# Fitting a minibinder to a glycine-rich strand

A tryptophan flanked by glycines marks the binding site on this target, a regulator of ribonuclease activity B domain-containing protein. The binder is a 65-residue miniprotein.

Target sequence: MISFNLKADEIKSDSDFPDDENGRVLLQMKERGDDLSKPRKIDFVVIFLNHSSAELFASHFKKLGYEVIINNSKTIDTHPWDVIIQKNMIPTHRDITVFEDELGEYAATMSGRTDGWGGFVQQK

Starting binder: MNEYESLFIDKSLFKPFELLSKEELAELDKIAGELISNAKSKEEYGAAHSAIKKAVRKRAEEKLQ

All structures here are computed, and every effect on binding is an estimate that no experiment has tested. Each variant edits the binder and is compared with the running best, initially the starting design.

## The binder's strand and third helix

Binder Leu7 pairs backbones with target Val121, while Phe8 lies against target Asp43 and Gly118 through Phe120. What's the binding verdict on Leu7Ser with Phe8Asp? Unfavorable: weaker binding is predicted. No reliable bound arrangement emerges. Replacing both hydrophobic side chains with polar ones probably unseats the strand, though neither edit can be blamed alone.

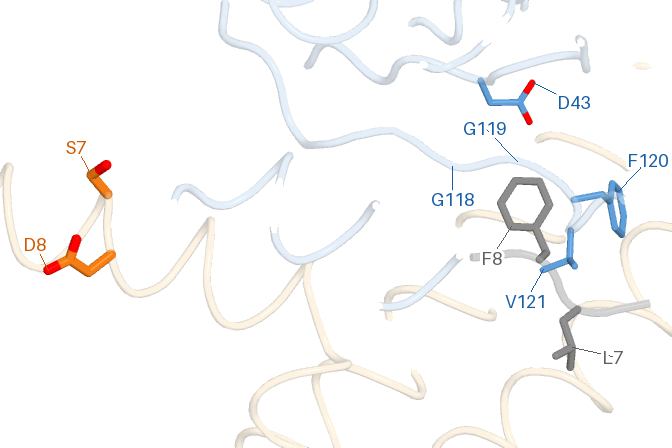
Leu7Ser and Phe8Asp laid onto the earlier pose, with old side chains gray, new ones orange, and target Asp43 and Gly118 through Val121 blue. These views use one predicted model apiece and draw its polar contacts as dashes; the text counts only contacts that most of the models share.

Binder Ser6 grazes target Phe120. Does the Ser6Phe variant hold on more tightly? Yes, by prediction, and it becomes the running best. Phe6 only brushes target Trp117, but binder Phe17 gains contact with target Val25, and Leu7 now lies by target Val25 and Trp117. The benefit may come from a repositioned strand.

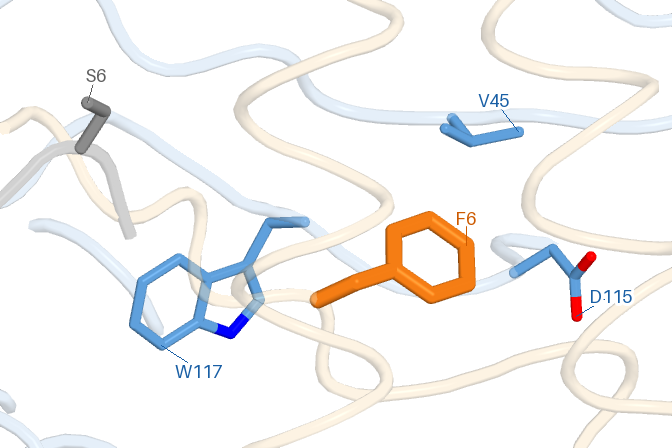
Ser6Phe near target Val45, Asp115 and Trp117, with the old binder laid onto the new pose.

In the binder's third helix, Tyr45 hydrogen-bonds to target Asp43 and Gln86, and His49 to the same aspartate. Where does Tyr45Arg with His49Met land relative to the running best? Far below it in predicted binding. Arg45 forms a salt bridge with target Asp43, while Met49 retains packing but loses the hydrogen bond. Covering a carboxylate with a nonpolar side chain may be costly.

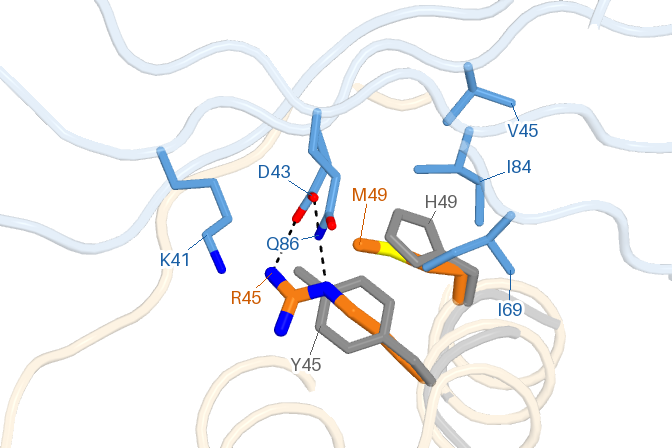
Tyr45Arg and His49Met among target Asp43, Ile69, Ile84 and Gln86.

Binder Glu3, in the opening loop, pairs backbones with target Val121, and Leu7 rests on target Val25 and Trp117. Would Glu3Leu with Leu7Ser tighten or loosen the grip? Tighten it, the prediction says, and both are kept. Leu3 adds nonpolar contact with target Val121, Ser7 hydrogen-bonds to the backbone of target Trp117, and binder Lys11 gains a salt bridge to target Glu21. Either edit could be securing the strand.

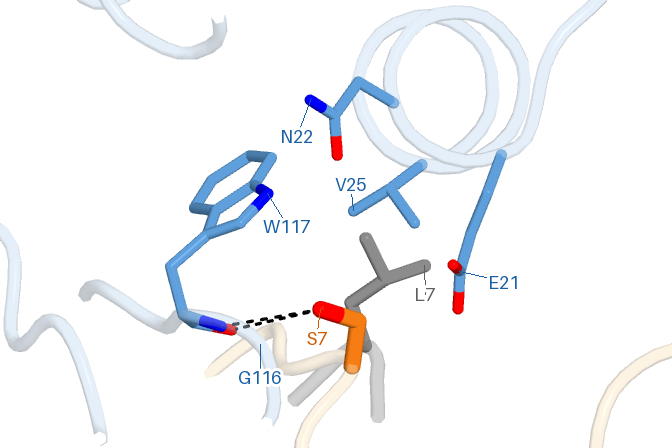
Leu7Ser beside target Glu21, Val25 and Trp117.

Binder Asp10 bonds through its backbone to target Asp115, bringing like charges together; Asp29, in the second helix, forms a salt bridge with target Arg32. Is Asp10Phe with Asp29Asn expected to enhance or reduce affinity? To enhance it, so both carry forward. Phe10 lightly touches target Val45 and Asp115, and Asn29 gives up the bridge. The strand shifts, with binder Glu5 now pairing with target Val121 and Phe6 reaching target Asp43. Relieved repulsion and the new alignment may both contribute.

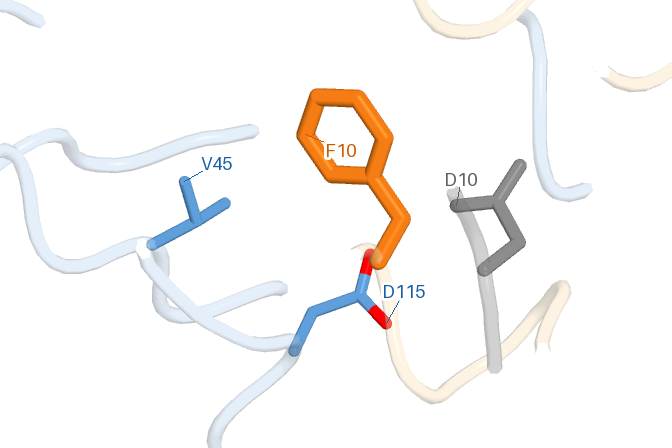
Asp10Phe near target Val45 and Asp115, with the old binder laid onto the new pose.

## The strand's surroundings and the target helix

Ala26, in the binder's second helix, scarcely reaches target Arg32. Is binding diminished in the Ala26Glu variant? No, it is predicted to stay about the same, and Ala26 remains. Glu26 makes a salt bridge with that arginine, but competition from water may leave little net gain.

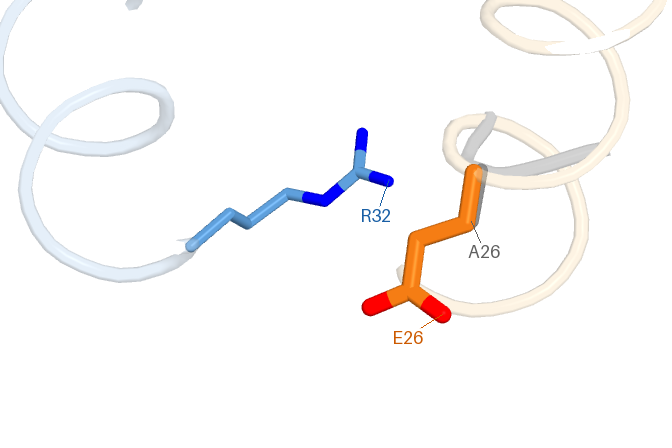
Ala26Glu beside target Arg32.

Binder Glu5 pairs backbones with target Val121 and charges with target Arg32. Beyond the strand, Ser12 hydrogen-bonds to target Asp115 and touches target Ile76. What's the verdict on Glu5Lys with Ser12Leu? Unfavorable: much weaker predicted binding. Those contacts vanish, leaving Lys5 against target Gln123 and Leu12 skimming target Asp115. The strand probably loses its fastening at both ends.

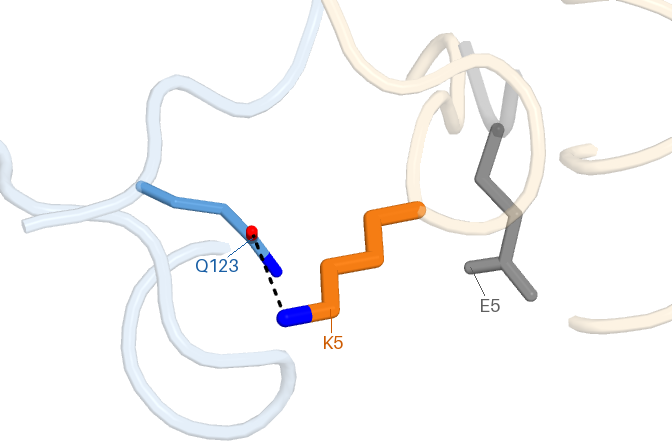
Glu5Lys near target Gln123, with the old binder laid onto the new pose.

Binder Met1 has no lasting target contact, and Phe8 now only grazes target Val25, Trp117 and Gly118. Does the variant with Met1Trp and Phe8Trp hold on more tightly? Seemingly not; its modeled grip loosens. Trp1 brushes target Gln123, and Trp8 makes the same faint contacts as before, which leaves the loss unexplained.

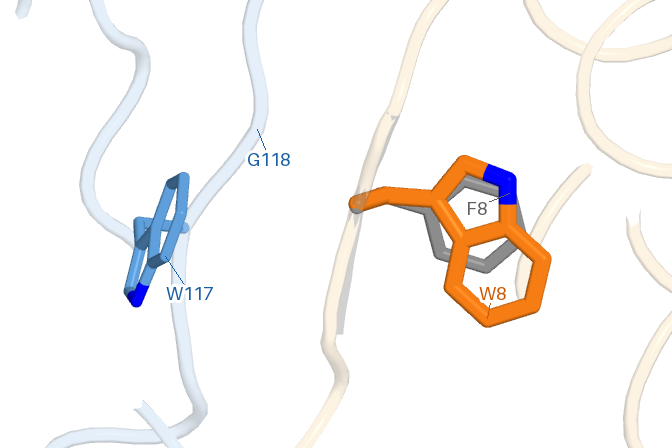
Phe8Trp beside target Trp117 and Gly118.

Binder Ser7 now touches target Met29 and pairs backbones with target Gly119; Phe14, in the first helix, leans on target Glu21. Where does Ser7Ile with Phe14Arg land relative to the running best? Above it in predicted binding, and both are adopted. Ile7 keeps the pairing and nestles among target Gln28, Met29 and Val121, while Arg14 adds a salt bridge to target Glu21. Fuller packing and matched charge are both plausible causes.

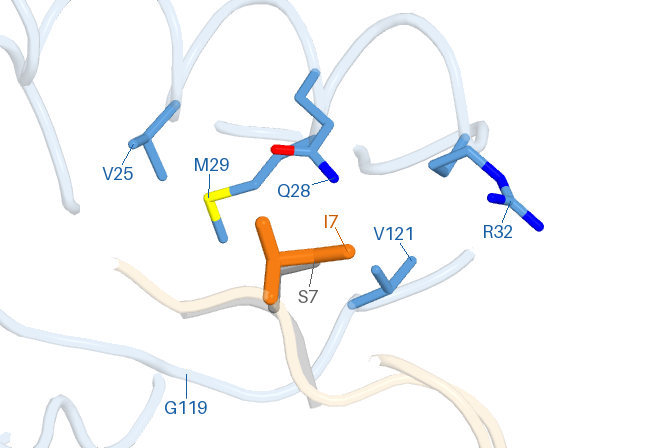
Ser7Ile among target Gln28, Met29, Gly119 and Val121.

## Loop contacts and strand packing

Arg57, in the binder's third helix, hydrogen-bonds to the backbone of target loop residue Thr75. Would Arg57Leu tighten or loosen the grip? Likely neither, by prediction, so Arg57 stays. Leu57 hardly meets the threonine, suggesting that this peripheral bond contributes little.

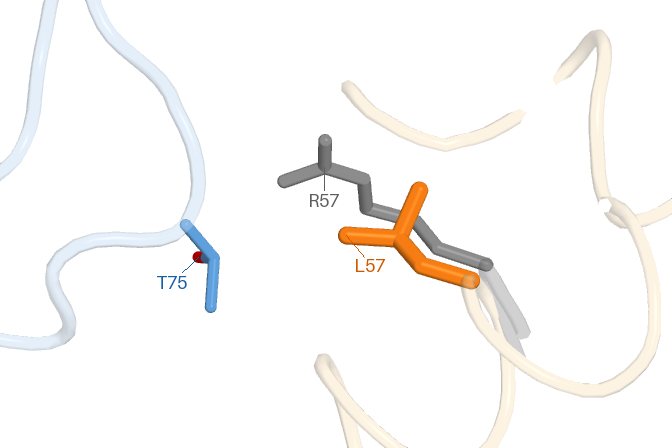
Arg57Leu beside target Thr75.

Binder Ile7 contacts target Gln28, Met29 and Val121; loop residue Lys11 bonds through its backbone to target Asp115 and bridges to target Glu100. Is Ile7Val with Lys11Pro expected to enhance or reduce affinity? Neither, and the running best stands. Val7 retains target Met29 and its backbone pairing. Pro11, lacking both charge and an amide hydrogen, loses the polar bonds but still rests on target Asp115 and Gly116, which may suffice.

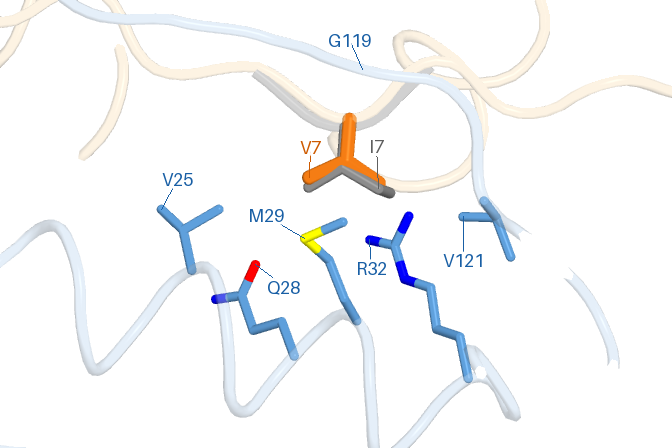
Ile7Val near target Met29, Gly119 and Val121.

Binder Ile7 thus still sits against the target helix, and Ala26 just reaches target Arg32. Is binding diminished by Ile7Val with Ala26Asp? No, predicted binding is about level, and neither is kept. Val7 contacts target Gln28 and Met29, so a smaller branched side chain seems adequate. Asp26 bridges to target Arg32, again without evident reward.

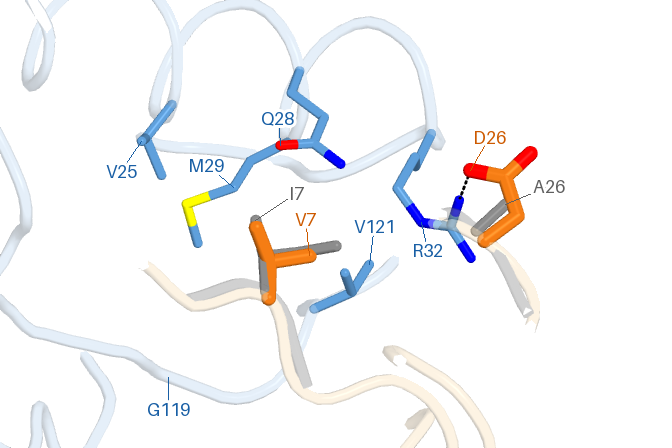
Ile7Val and Ala26Asp with target Gln28, Met29 and Arg32.

Binder Ile9 lies against target Val25 and Trp117, pairing backbones with the latter. What's the binding verdict on Ile9Asn? Indifferent: no real change is predicted, and Ile9 stays. Asn9 keeps the pairing and the valine contact, while binder Phe10 settles onto target Val45, Asp115 and Gly116, perhaps offsetting lost packing on the tryptophan.

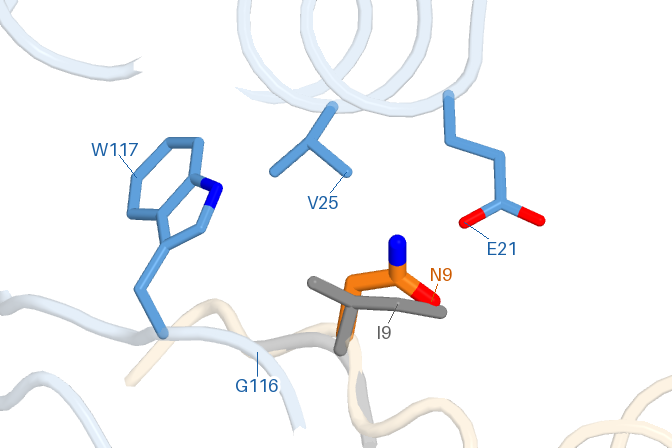
Ile9Asn beside target Val25 and Trp117.

## The face of the target sheet

Binder Gly33, in the second helix, skims target Phe120; Gly46, in the third, bonds through its backbone to target Asn71. Does the variant with Gly33Val and Gly46Tyr hold on more tightly? Seemingly not; its computed grip loosens greatly. Val33 finds no stable contact, and Tyr46 presses on target Ile69 through Asn71 without the hydrogen bond. Binder Phe6 also loses target Asp43 and Gly118. Added bulk may keep the helices from seating closely.

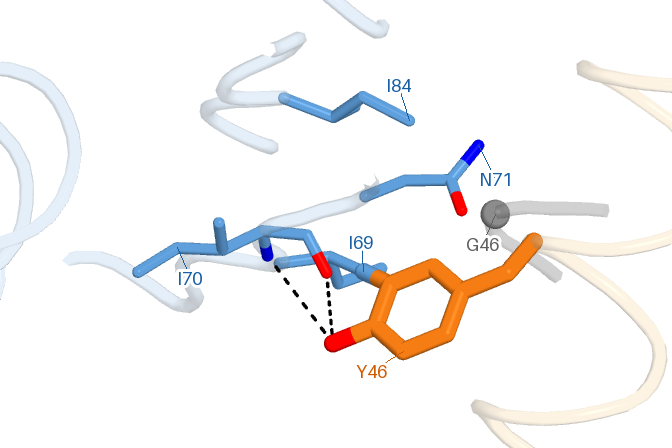
Gly46Tyr against target Ile69, Ile70, Asn71 and Ile84.

In the binder's second helix, Asn29 brushes target Gln28 and Ile36 rests on target Phe120. Where does Asn29Asp with Ile36Leu land relative to the running best? On par in the predictions, so neither carries forward. Asp29 bonds to target Gln28 and Arg32, and Leu36 preserves the packing, but binder Tyr45 loses its bond to target Gln86. Small gains and losses may cancel.

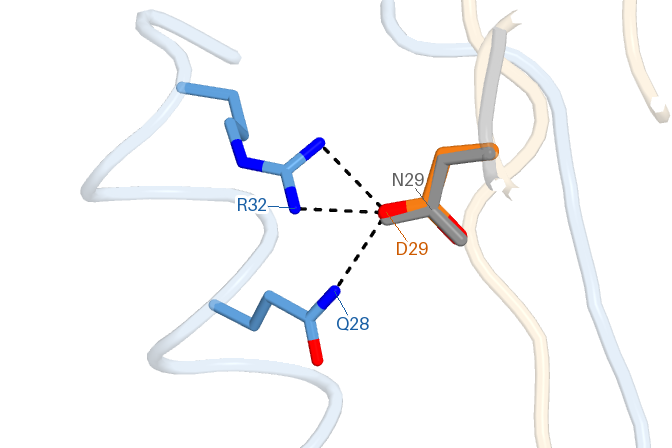
Asn29Asp beside target Gln28 and Arg32.

Binder Ala26 grazes target Arg32, and Tyr45 hydrogen-bonds to target Asp43 and Gln86. Would Ala26Gln with Tyr45Arg tighten or loosen the grip? Likely neither, as modeled, and the running best is unchanged. Gln26 lies along target Arg32. Arg45 bridges to target Asp43 and keeps contact with target Ile69, despite the like charge of target Lys41 nearby. This tolerance points to His49Met, or its combination with Tyr45Arg, as the source of the earlier large loss.

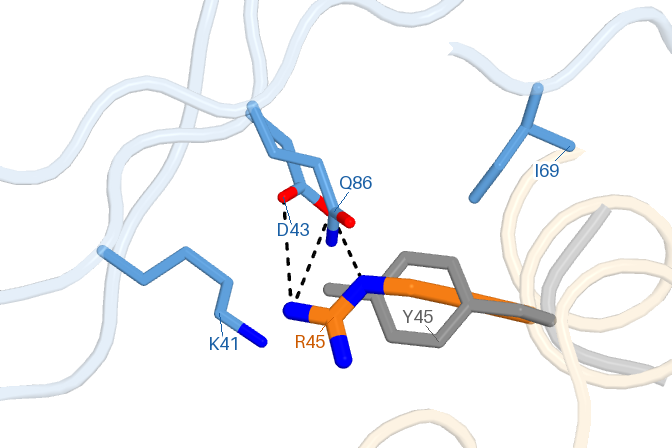
Tyr45Arg among target Lys41, Asp43, Ile69 and Gln86.

Binder Asn2 makes no consistent contact, while Phe6 covers target Asp43 and Gly118 through Phe120. Is Asn2Ala with Phe6Val expected to enhance or reduce affinity? To reduce it sharply, so both are dropped. Val6 reaches only target Gly119 and Phe120, and binder Ile7 loses target Val121. Glycines leave room that a ring probably fills better than valine, although Phe6Val is not tested alone.

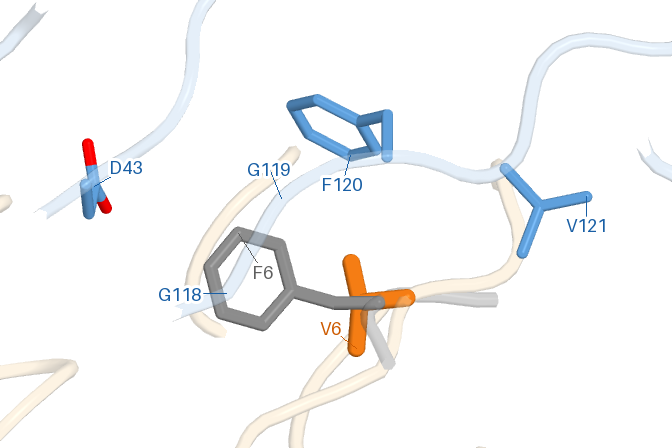
Phe6Val over target Asp43 and Gly118 through Val121.

## The whole interface

The overall best is the variant that introduces Ser7Ile and Phe14Arg, with predicted binding far better than at the start. Relative to the starting binder, it carries Glu3Leu, Ser6Phe, Leu7Ile, Asp10Phe, Phe14Arg and Asp29Asn.

Final binder: MNLYEFIFIFKSLRKPFELLSKEELAELNKIAGELISNAKSKEEYGAAHSAIKKAVRKRAEEKLQ

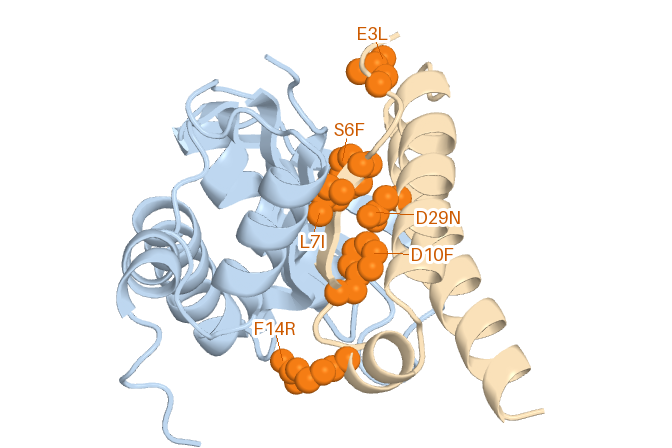
The final complex, with the target pale blue, the binder pale orange and side chains that differ from the start as orange spheres.

The predictions favor a binder strand whose positions 5, 7 and 9 pair backbones with target Val121, Gly119 and Trp117. They favor an aromatic ring at binder position 6 over the target's glycines and a branched hydrophobic residue at 7 against target Met29; position 9 accepts isoleucine or asparagine. Paired edits also suggest an acid at binder position 5 for target Arg32, a small hydrogen-bonding residue at 12 for target Asp115, and a positive charge at 14 for target Glu21.

On the binder's third helix, the favored arrangement keeps Gly46 small and gives target Asp43 polar partners: His49, and tyrosine or arginine at 45. Extra salt bridges from the second helix to target Arg32 bring no clear predicted gain. The predictions argue against an acid at binder position 10 near target Asp115, added bulk at 33 and 46 together, shrinking Phe6, and stripping the polar contacts from both ends of the strand.